The surface this nanobody covers, on a bacterial flagellar FlbD family protein, runs from a helix bearing leucines and glutamates across a loop to the strands near the start of the chain. All structures and binding effects here are computational predictions, with nothing measured in a laboratory.

Target: MIELTKIDGEKILVNADEIETVESAFDTTITLKSGRKIIVKENKTLIAELVILYKRECNKGLFRDEQ

Starting nanobody: QVQLVESGGGLVQAGGSLRLSCAVSGRTFSDLIMGWFRQAPGKEREFVAGITPSGRASYVADSAKGRFTISRDNAKNSVYLQMDSLKPEDTALYYCAAMDISLKSNLLDPNSYDYWGQGTQVTVSS

This is the structural model for those sequences.
Amino acid sequence: MIELTKIDGEKILVNADEIETVESAFDTTITLKSGRKIIVKENKTLIAELVILYKRECNKGLFRDEQ
Amino acid sequence: QVQLVESGGGLVQAGGSLRLSCAVSGRTFSDLIMGWFRQAPGKEREFVAGITPSGRASYVADSAKGRFTISRDNAKNSVYLQMDSLKPEDTALYYCAAMDISLKSNLLDPNSYDYWGQGTQVTVSS
């Protein structure tokens, strides 16, 4: 999960694996695989890097063989 | 122990520029999300700008977009806030903050930041 900020300031957890597209114009629109759309403050470049950082954190546990 | 030390604040006339610096020690700097926040008297602390560990992605609050630029130099363990076209409403105590990467980090949320500096005062006169 990554935490993003909707345009009204509400925080929302988004399953990174359910993201289909991210489009930035004035706002950023996330389209989920379900077809649902979420409008957030974070730009698409930031969202992409947050997904990378999240997946790296997930892989640290697996790769390090820690409990 | 993580320490964040801000510098570069001061008094400046409206339309002027300042560059804030924050030196980070006690943690691997290149693993940290860095942010700048500010608080004016009687107001809540507000997000100003944030930057990812690589420096490739950043976000600047709408109130500062186009005027402020966040950057980092991982070789110097420092993050910077370039403030141009300053306005009196930019007057505040500016904080450097850092966050360890977690499974639900939010760059815009002060509650996601683990480490905070003491702040440096920026005063913009009209």

Residues are numbered sequentially along each chain, not by an antibody scheme. The binder's CDR2 lies against the target's helix and the loop before it, while CDR3 reaches from the helix to the strands. Each design mutates the best binder so far, called the template, and is compared with it. Mutations carry forward only when the template changes.

## Design 1

Are S54F in CDR2 and S105I in CDR3 deleterious to binding?

Result: No, they are predicted to be neutral. Binder F54 gives up serine's hydrogen bond to target E49, while I105 gains packing on target L50. Elsewhere, binder R56 and Y59 add contacts and P53 loses target L53. Gains and losses may cancel.

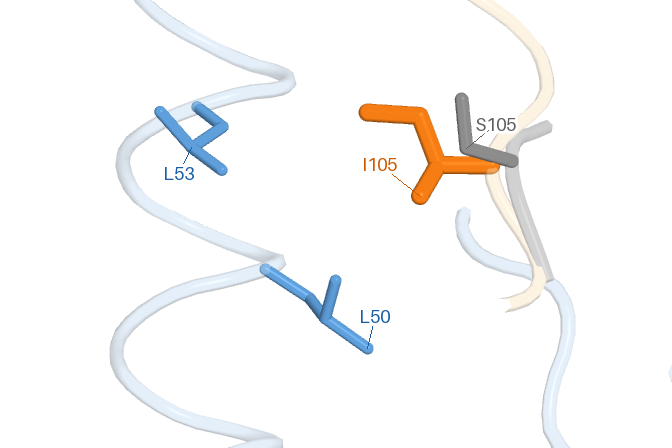
S105I beside target L50 and L53, with the old side chain gray, the new one orange and the target blue. Only one of the repeated predictions is pictured each time, with dashes for its possible hydrogen bonds; the discussion ignores those that don't recur across predictions.

## Design 2

Where does the variant with P53V and Y59H, both in CDR2, land relative to the template?

Result: Below it in predicted binding. Binder P53 rests on target L53 and Y59 on target K41 and E42, but the variant cannot be placed reliably. Losing either proline's rigidity or tyrosine's broad ring could be responsible.

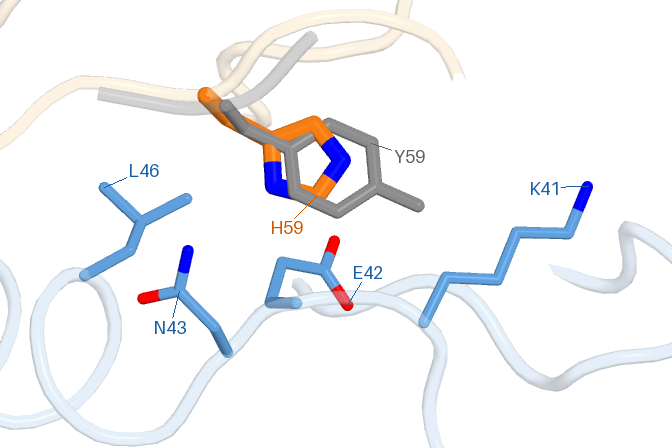
Y59H with target K41, E42, N43 and L46.

## Design 3

Is P53L with Y59N a neutral change?

Result: No, it is predicted to be detrimental, and the binding arrangement is again uncertain. Leucine is hydrophobic enough for target L53 but frees the backbone, and asparagine offers target K41 and E42 less surface. Their effects cannot be separated.

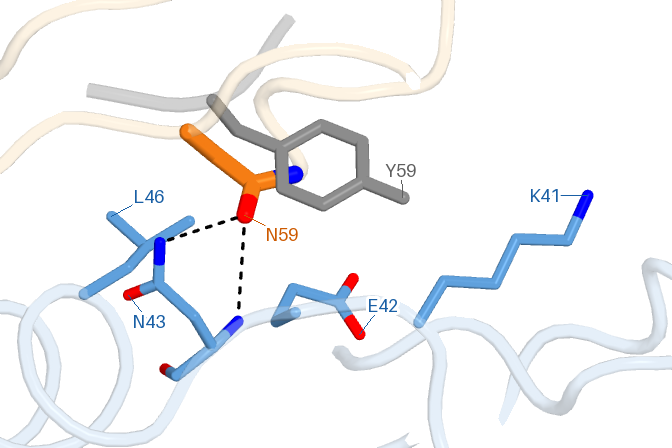
Y59N with target K41, E42, N43 and L46.

## Design 4

Do L103F and N106D, both in CDR3, harm binding?

Result: Yes, severely in the prediction, with no dependable placement. In the template, binder L103 lies on target Y54 and E57, and N106 hydrogen-bonds to target E3 and T5. Aspartate would put a negative charge beside E3 and remove a hydrogen-bond donor, a plausible cause.

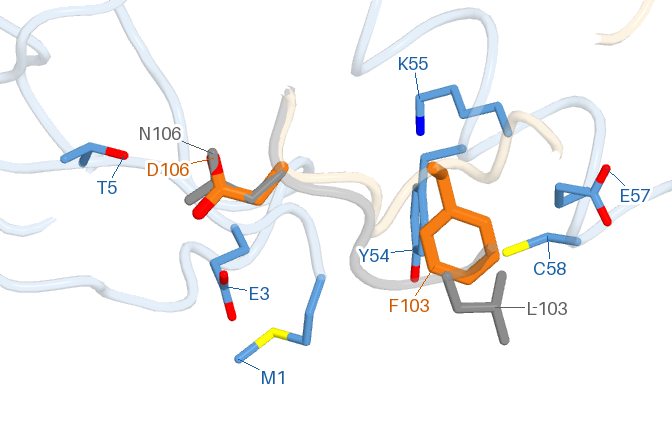
L103F and N106D laid onto the template's pose, near target E3, T5, Y54 and E57.

## Design 5

Where does the CDR3 pair I101Y and K104R land?

Result: Above the template in predicted binding, and it becomes the new template. Binder Y101 keeps isoleucine's contacts with target L53 and E57, adds packing on Y54 and hydrogen-bonds to its backbone. Binder R104 leaves target L13 and only grazes E3, while L108 picks up target T5. The tyrosine looks the likelier contributor, though it is not tested alone.

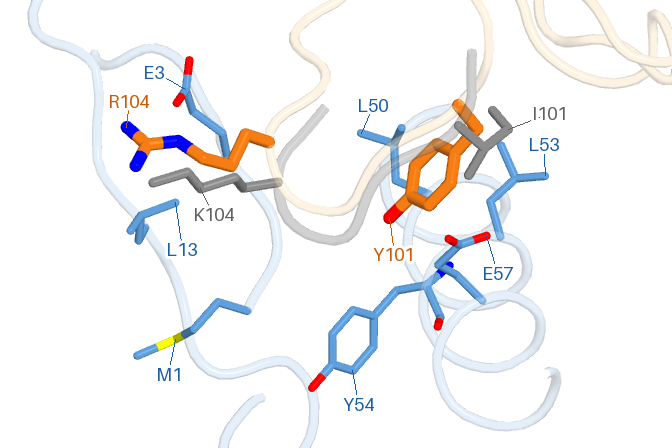
I101Y and K104R with target E3, L13, L53, Y54 and E57.

## Design 6

Is L108K in CDR3 neutral for binding?

Result: No, the predicted loss is large, and no clear binding mode emerges. Binder L108 nestles against target T5, K41 and E42. Lysine probably fills that space poorly and brings a like charge near K41.

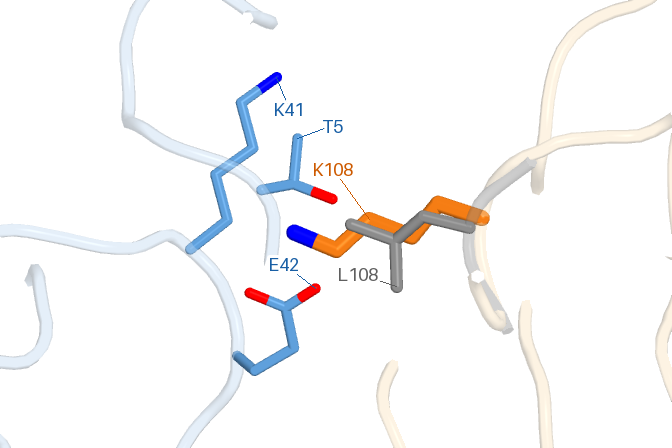
L108K laid onto the template's pose, with target T5, K41 and E42.

## Design 7

Is L107W in CDR3 deleterious?

Result: Yes, it is predicted to be strongly so. Binder L107 makes a hydrophobic contact with target L46, whereas the tryptophan variant has no trustworthy placement. The large ring probably does not fit.

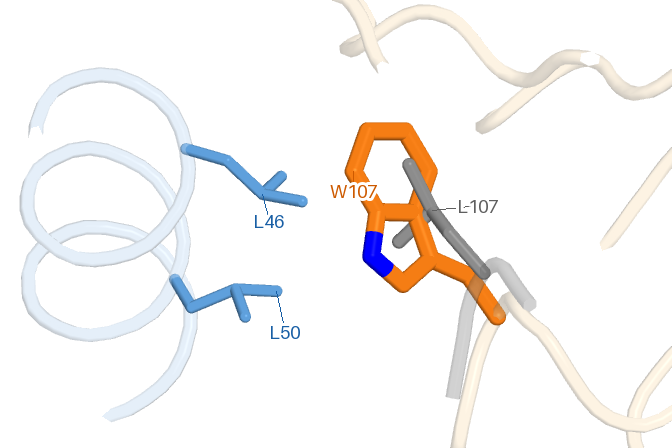
L107W with target L46 and L50.

## Design 8

How does P53L with the CDR3 mutation D109Y compare with the template?

Result: It falls below in predicted binding. The binder's new leucine still touches target L53. Binder Y109 keeps contact with target K11 and removes a like charge near E3, but forfeits aspartate's salt bridge to K11. That loss may be the cost, as may the missing proline.

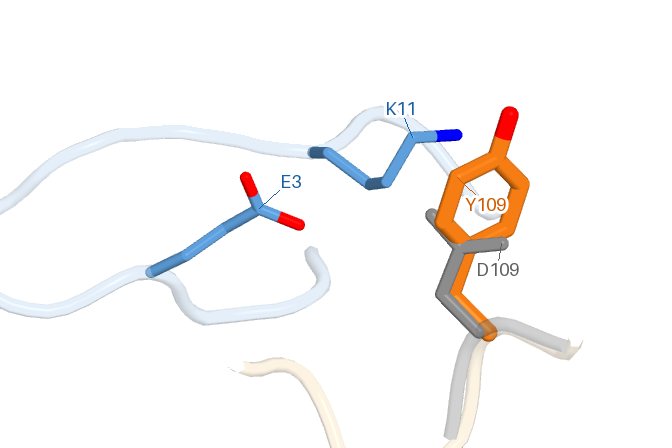
D109Y with target E3 and K11.

## Design 9

Are R56L in CDR2 and Y101I neutral together?

Result: No, they are predicted to weaken binding. Binder R56 forms a salt bridge with target E49, despite lying near the target's own R56, while leucine merely brushes target T45 and E49. Binder I101 loses the packing and hydrogen bond with target Y54. Both losses could contribute.

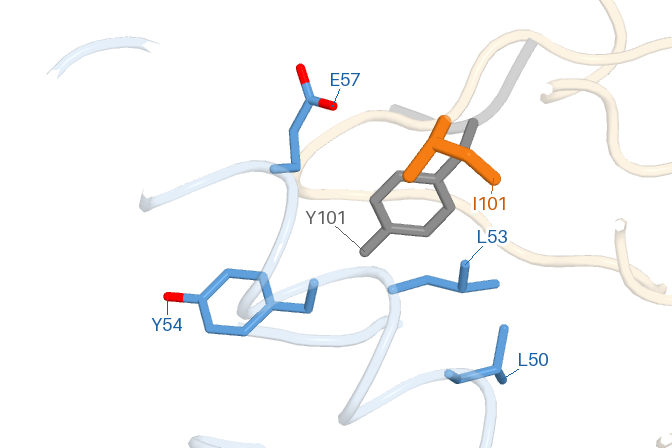
Y101I with target L50, L53, Y54 and E57.

## Design 10

Does L103I impair binding?

Result: No, the prediction is about unchanged, and the template stays. Binder I103 keeps target Y54 but loses E57, suggesting that hydrophobic contact with the tyrosine is the more useful of leucine's roles.

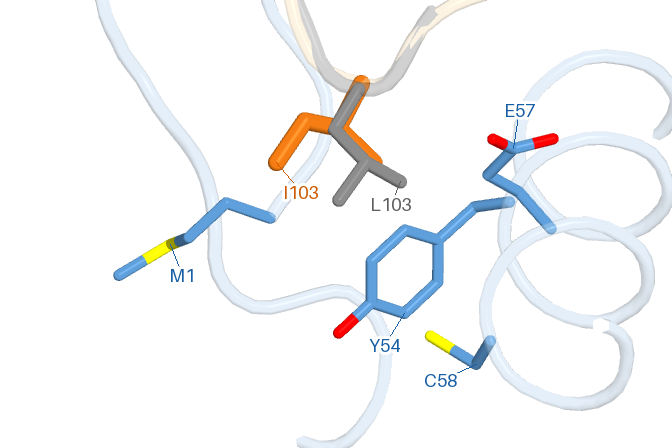
L103I with target Y54, E57 and C58.

## Design 11

Where does T52H in CDR2 land?

Result: Far below the template in predicted binding, with its position on the target unresolved. Binder T52 sits against target E49, and a histidine ring may be too bulky for that close approach.

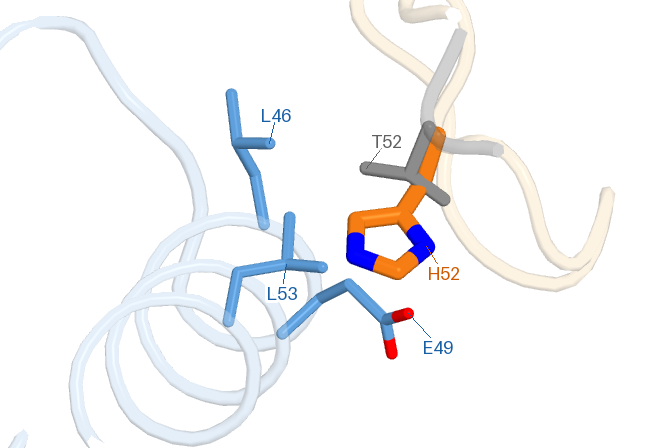
T52H laid onto the template's pose, with target L46, E49 and L53.

## Design 12

Is Y59E with L107V a neutral change?

Result: No, it is predicted to be beneficial, and both mutations enter the template. Binder E59 leaves target K41, keeps E42, and packs against N43 and L46. It also hydrogen-bonds to the side chain and backbone of N43, both good donors for a carboxylate. The smaller binder V107 retains target L46. The new bonds may explain the gain, but valine could share the credit.

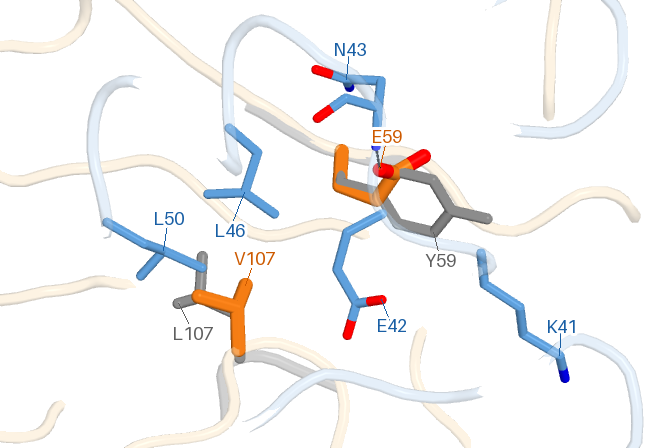
Y59E and L107V with target K41, E42, N43 and L46.

## Design 13

Is S105R deleterious?

Result: Yes, predicted binding drops. Like serine, binder R105 hardly reaches target E3, so its charge earns no salt bridge. Binder L103 also loses target E57, but design 10 tolerates that, so the contacts leave the drop largely unexplained.

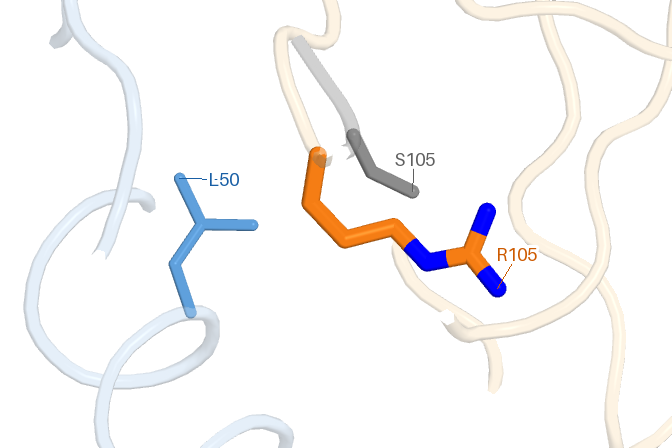
S105R with target L50.

## Design 14

Where does L103F alone land?

Result: Above the template in predicted binding, and it is carried forward. Binder F103 keeps target Y54 and E57 and extends to C58. The wider ring apparently covers more of the helix, outweighing the loss of binder Y101's hydrogen bond to the target Y54 backbone. This points to N106D as the problem in design 4, although the template then was different.

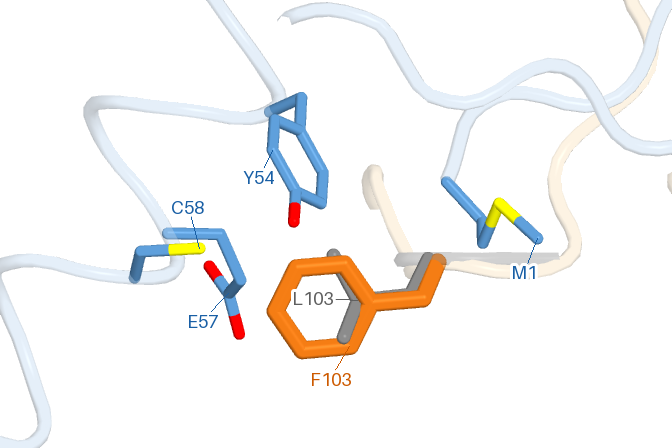
L103F with target Y54, E57 and C58.

## Design 15

Is T52H with P53D neutral?

Result: No, it is predicted to be very damaging, and no reliable complex emerges. Binder T52 and P53 normally meet target E49 and L53. Aspartate would put a charge against that leucine, but T52H alone already causes a large drop, so the aspartate's share is unknown.

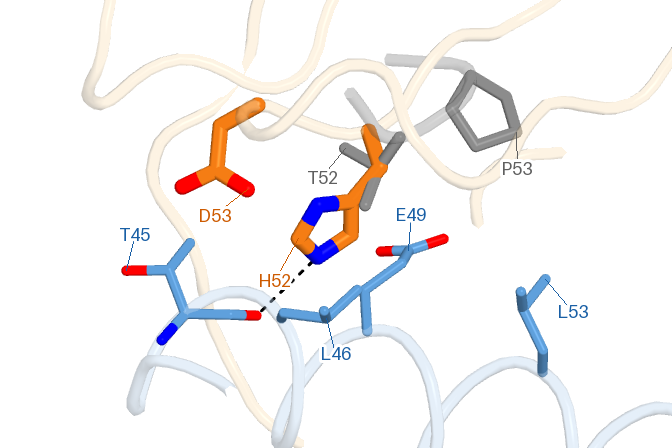
T52H and P53D with target T45, L46, E49 and L53.

## Design 16

Are N106K and L108N harmful to binding?

Result: Yes, the computed loss is large and the placement doubtful. Lysine might pair with target E3, but is unlikely to reproduce binder N106's hydrogen bonds to E3 and T5. Asparagine at binder 108 removes hydrophobic surface from beside target K41 and E42. Either could be enough.

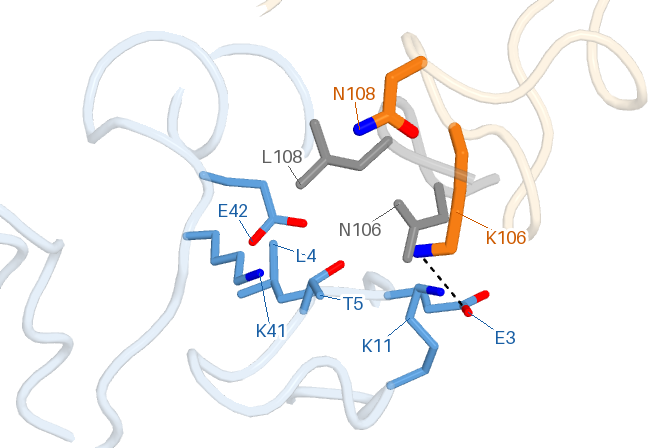
N106K and L108N with target E3, T5, K41 and E42.

## Design 17

Where does A57G in CDR2 with Y101R land?

Result: Below the template in predicted binding. Without alanine's methyl group, binder G57 scarcely meets target T45, L46 and E49. Binder R101 keeps target L53 and gains a salt bridge to E57, but loses Y54 and approaches the positive target R56 and K60. Binder E59 also slips off target E42. The salt bridge seems too little compensation.

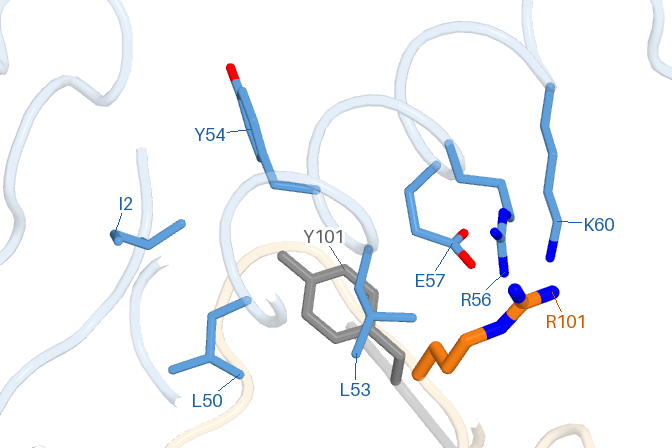
Y101R with target L53, Y54, R56, E57 and K60.

## Design 18

Is R56L with A57F neutral?

Result: No, predicted binding falls sharply, with no convincing placement. Leucine cannot make binder R56's salt bridge to target E49. Phenylalanine probably also overfills the space that binder A57 occupies among target T45, L46 and E49.

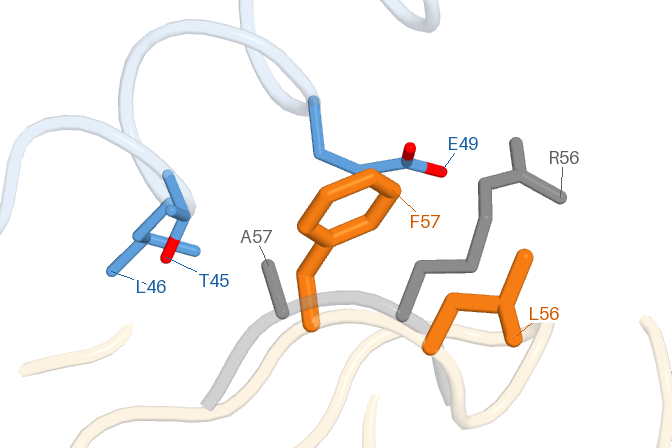
A57F and R56L with target T45, L46 and E49.

## Design 19

Are Y101T and S105P deleterious?

Result: Yes, they are predicted to be. Binder T101 holds only target L53, losing Y54 and E57, and P105 just skims target E3 and L50. Binder R104 gains target L13, while F103 loses target E57. Reduced cover of the helix is a likely cause, though proline may also constrain the loop.

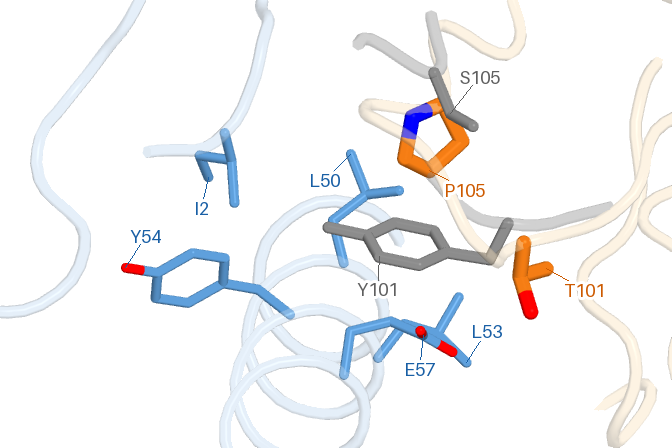
Y101T and S105P with target L50, L53, Y54 and E57.

## What the target wants

The best binder overall is design 14, carrying Y59E, I101Y, L103F, K104R and L107V. Its predicted binding is far better than that of the start, with moderate confidence in the modelled interface.

Final nanobody: QVQLVESGGGLVQAGGSLRLSCAVSGRTFSDLIMGWFRQAPGKEREFVAGITPSGRASEVADSAKGRFTISRDNAKNSVYLQMDSLKPEDTALYYCAAMDYSFRSNVLDPNSYDYWGQGTQVTVSS

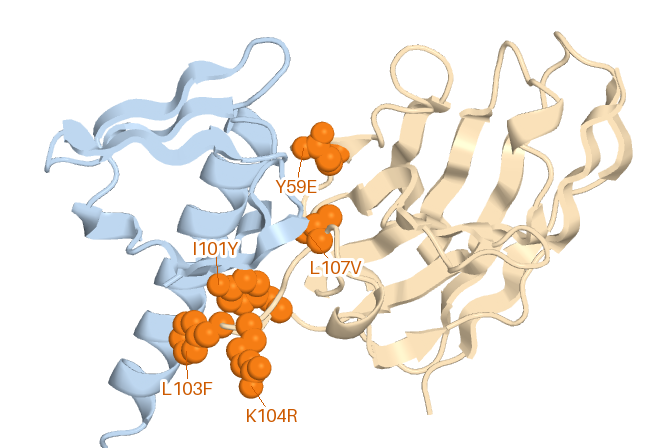
The final complex, with the target pale blue, the binder pale orange and the side chains that differ from the start as orange spheres.

The predictions favor aromatic side chains at binder 101 and 103, covering target L53, Y54, E57 and C58. Around target E49, they favor compact residues at binder 52 and 57, proline at 53 and arginine at 56 for a salt bridge. Near the target's loop, they favor glutamate at binder 59 to hydrogen-bond with N43, and modest hydrophobic residues at 107 and 108 against L46, K41 and E42. On the strands, they favor keeping binder N106 for target E3 and T5, and binder D109 for target K11.

The clearest things to avoid, each predicted to hurt on its own, are histidine at binder 52, tryptophan at 107, lysine at 108 and arginine at 105. The preferences at binder 53, 56, 57, 59, 101, 106 and 109 come from paired mutations and are less certain.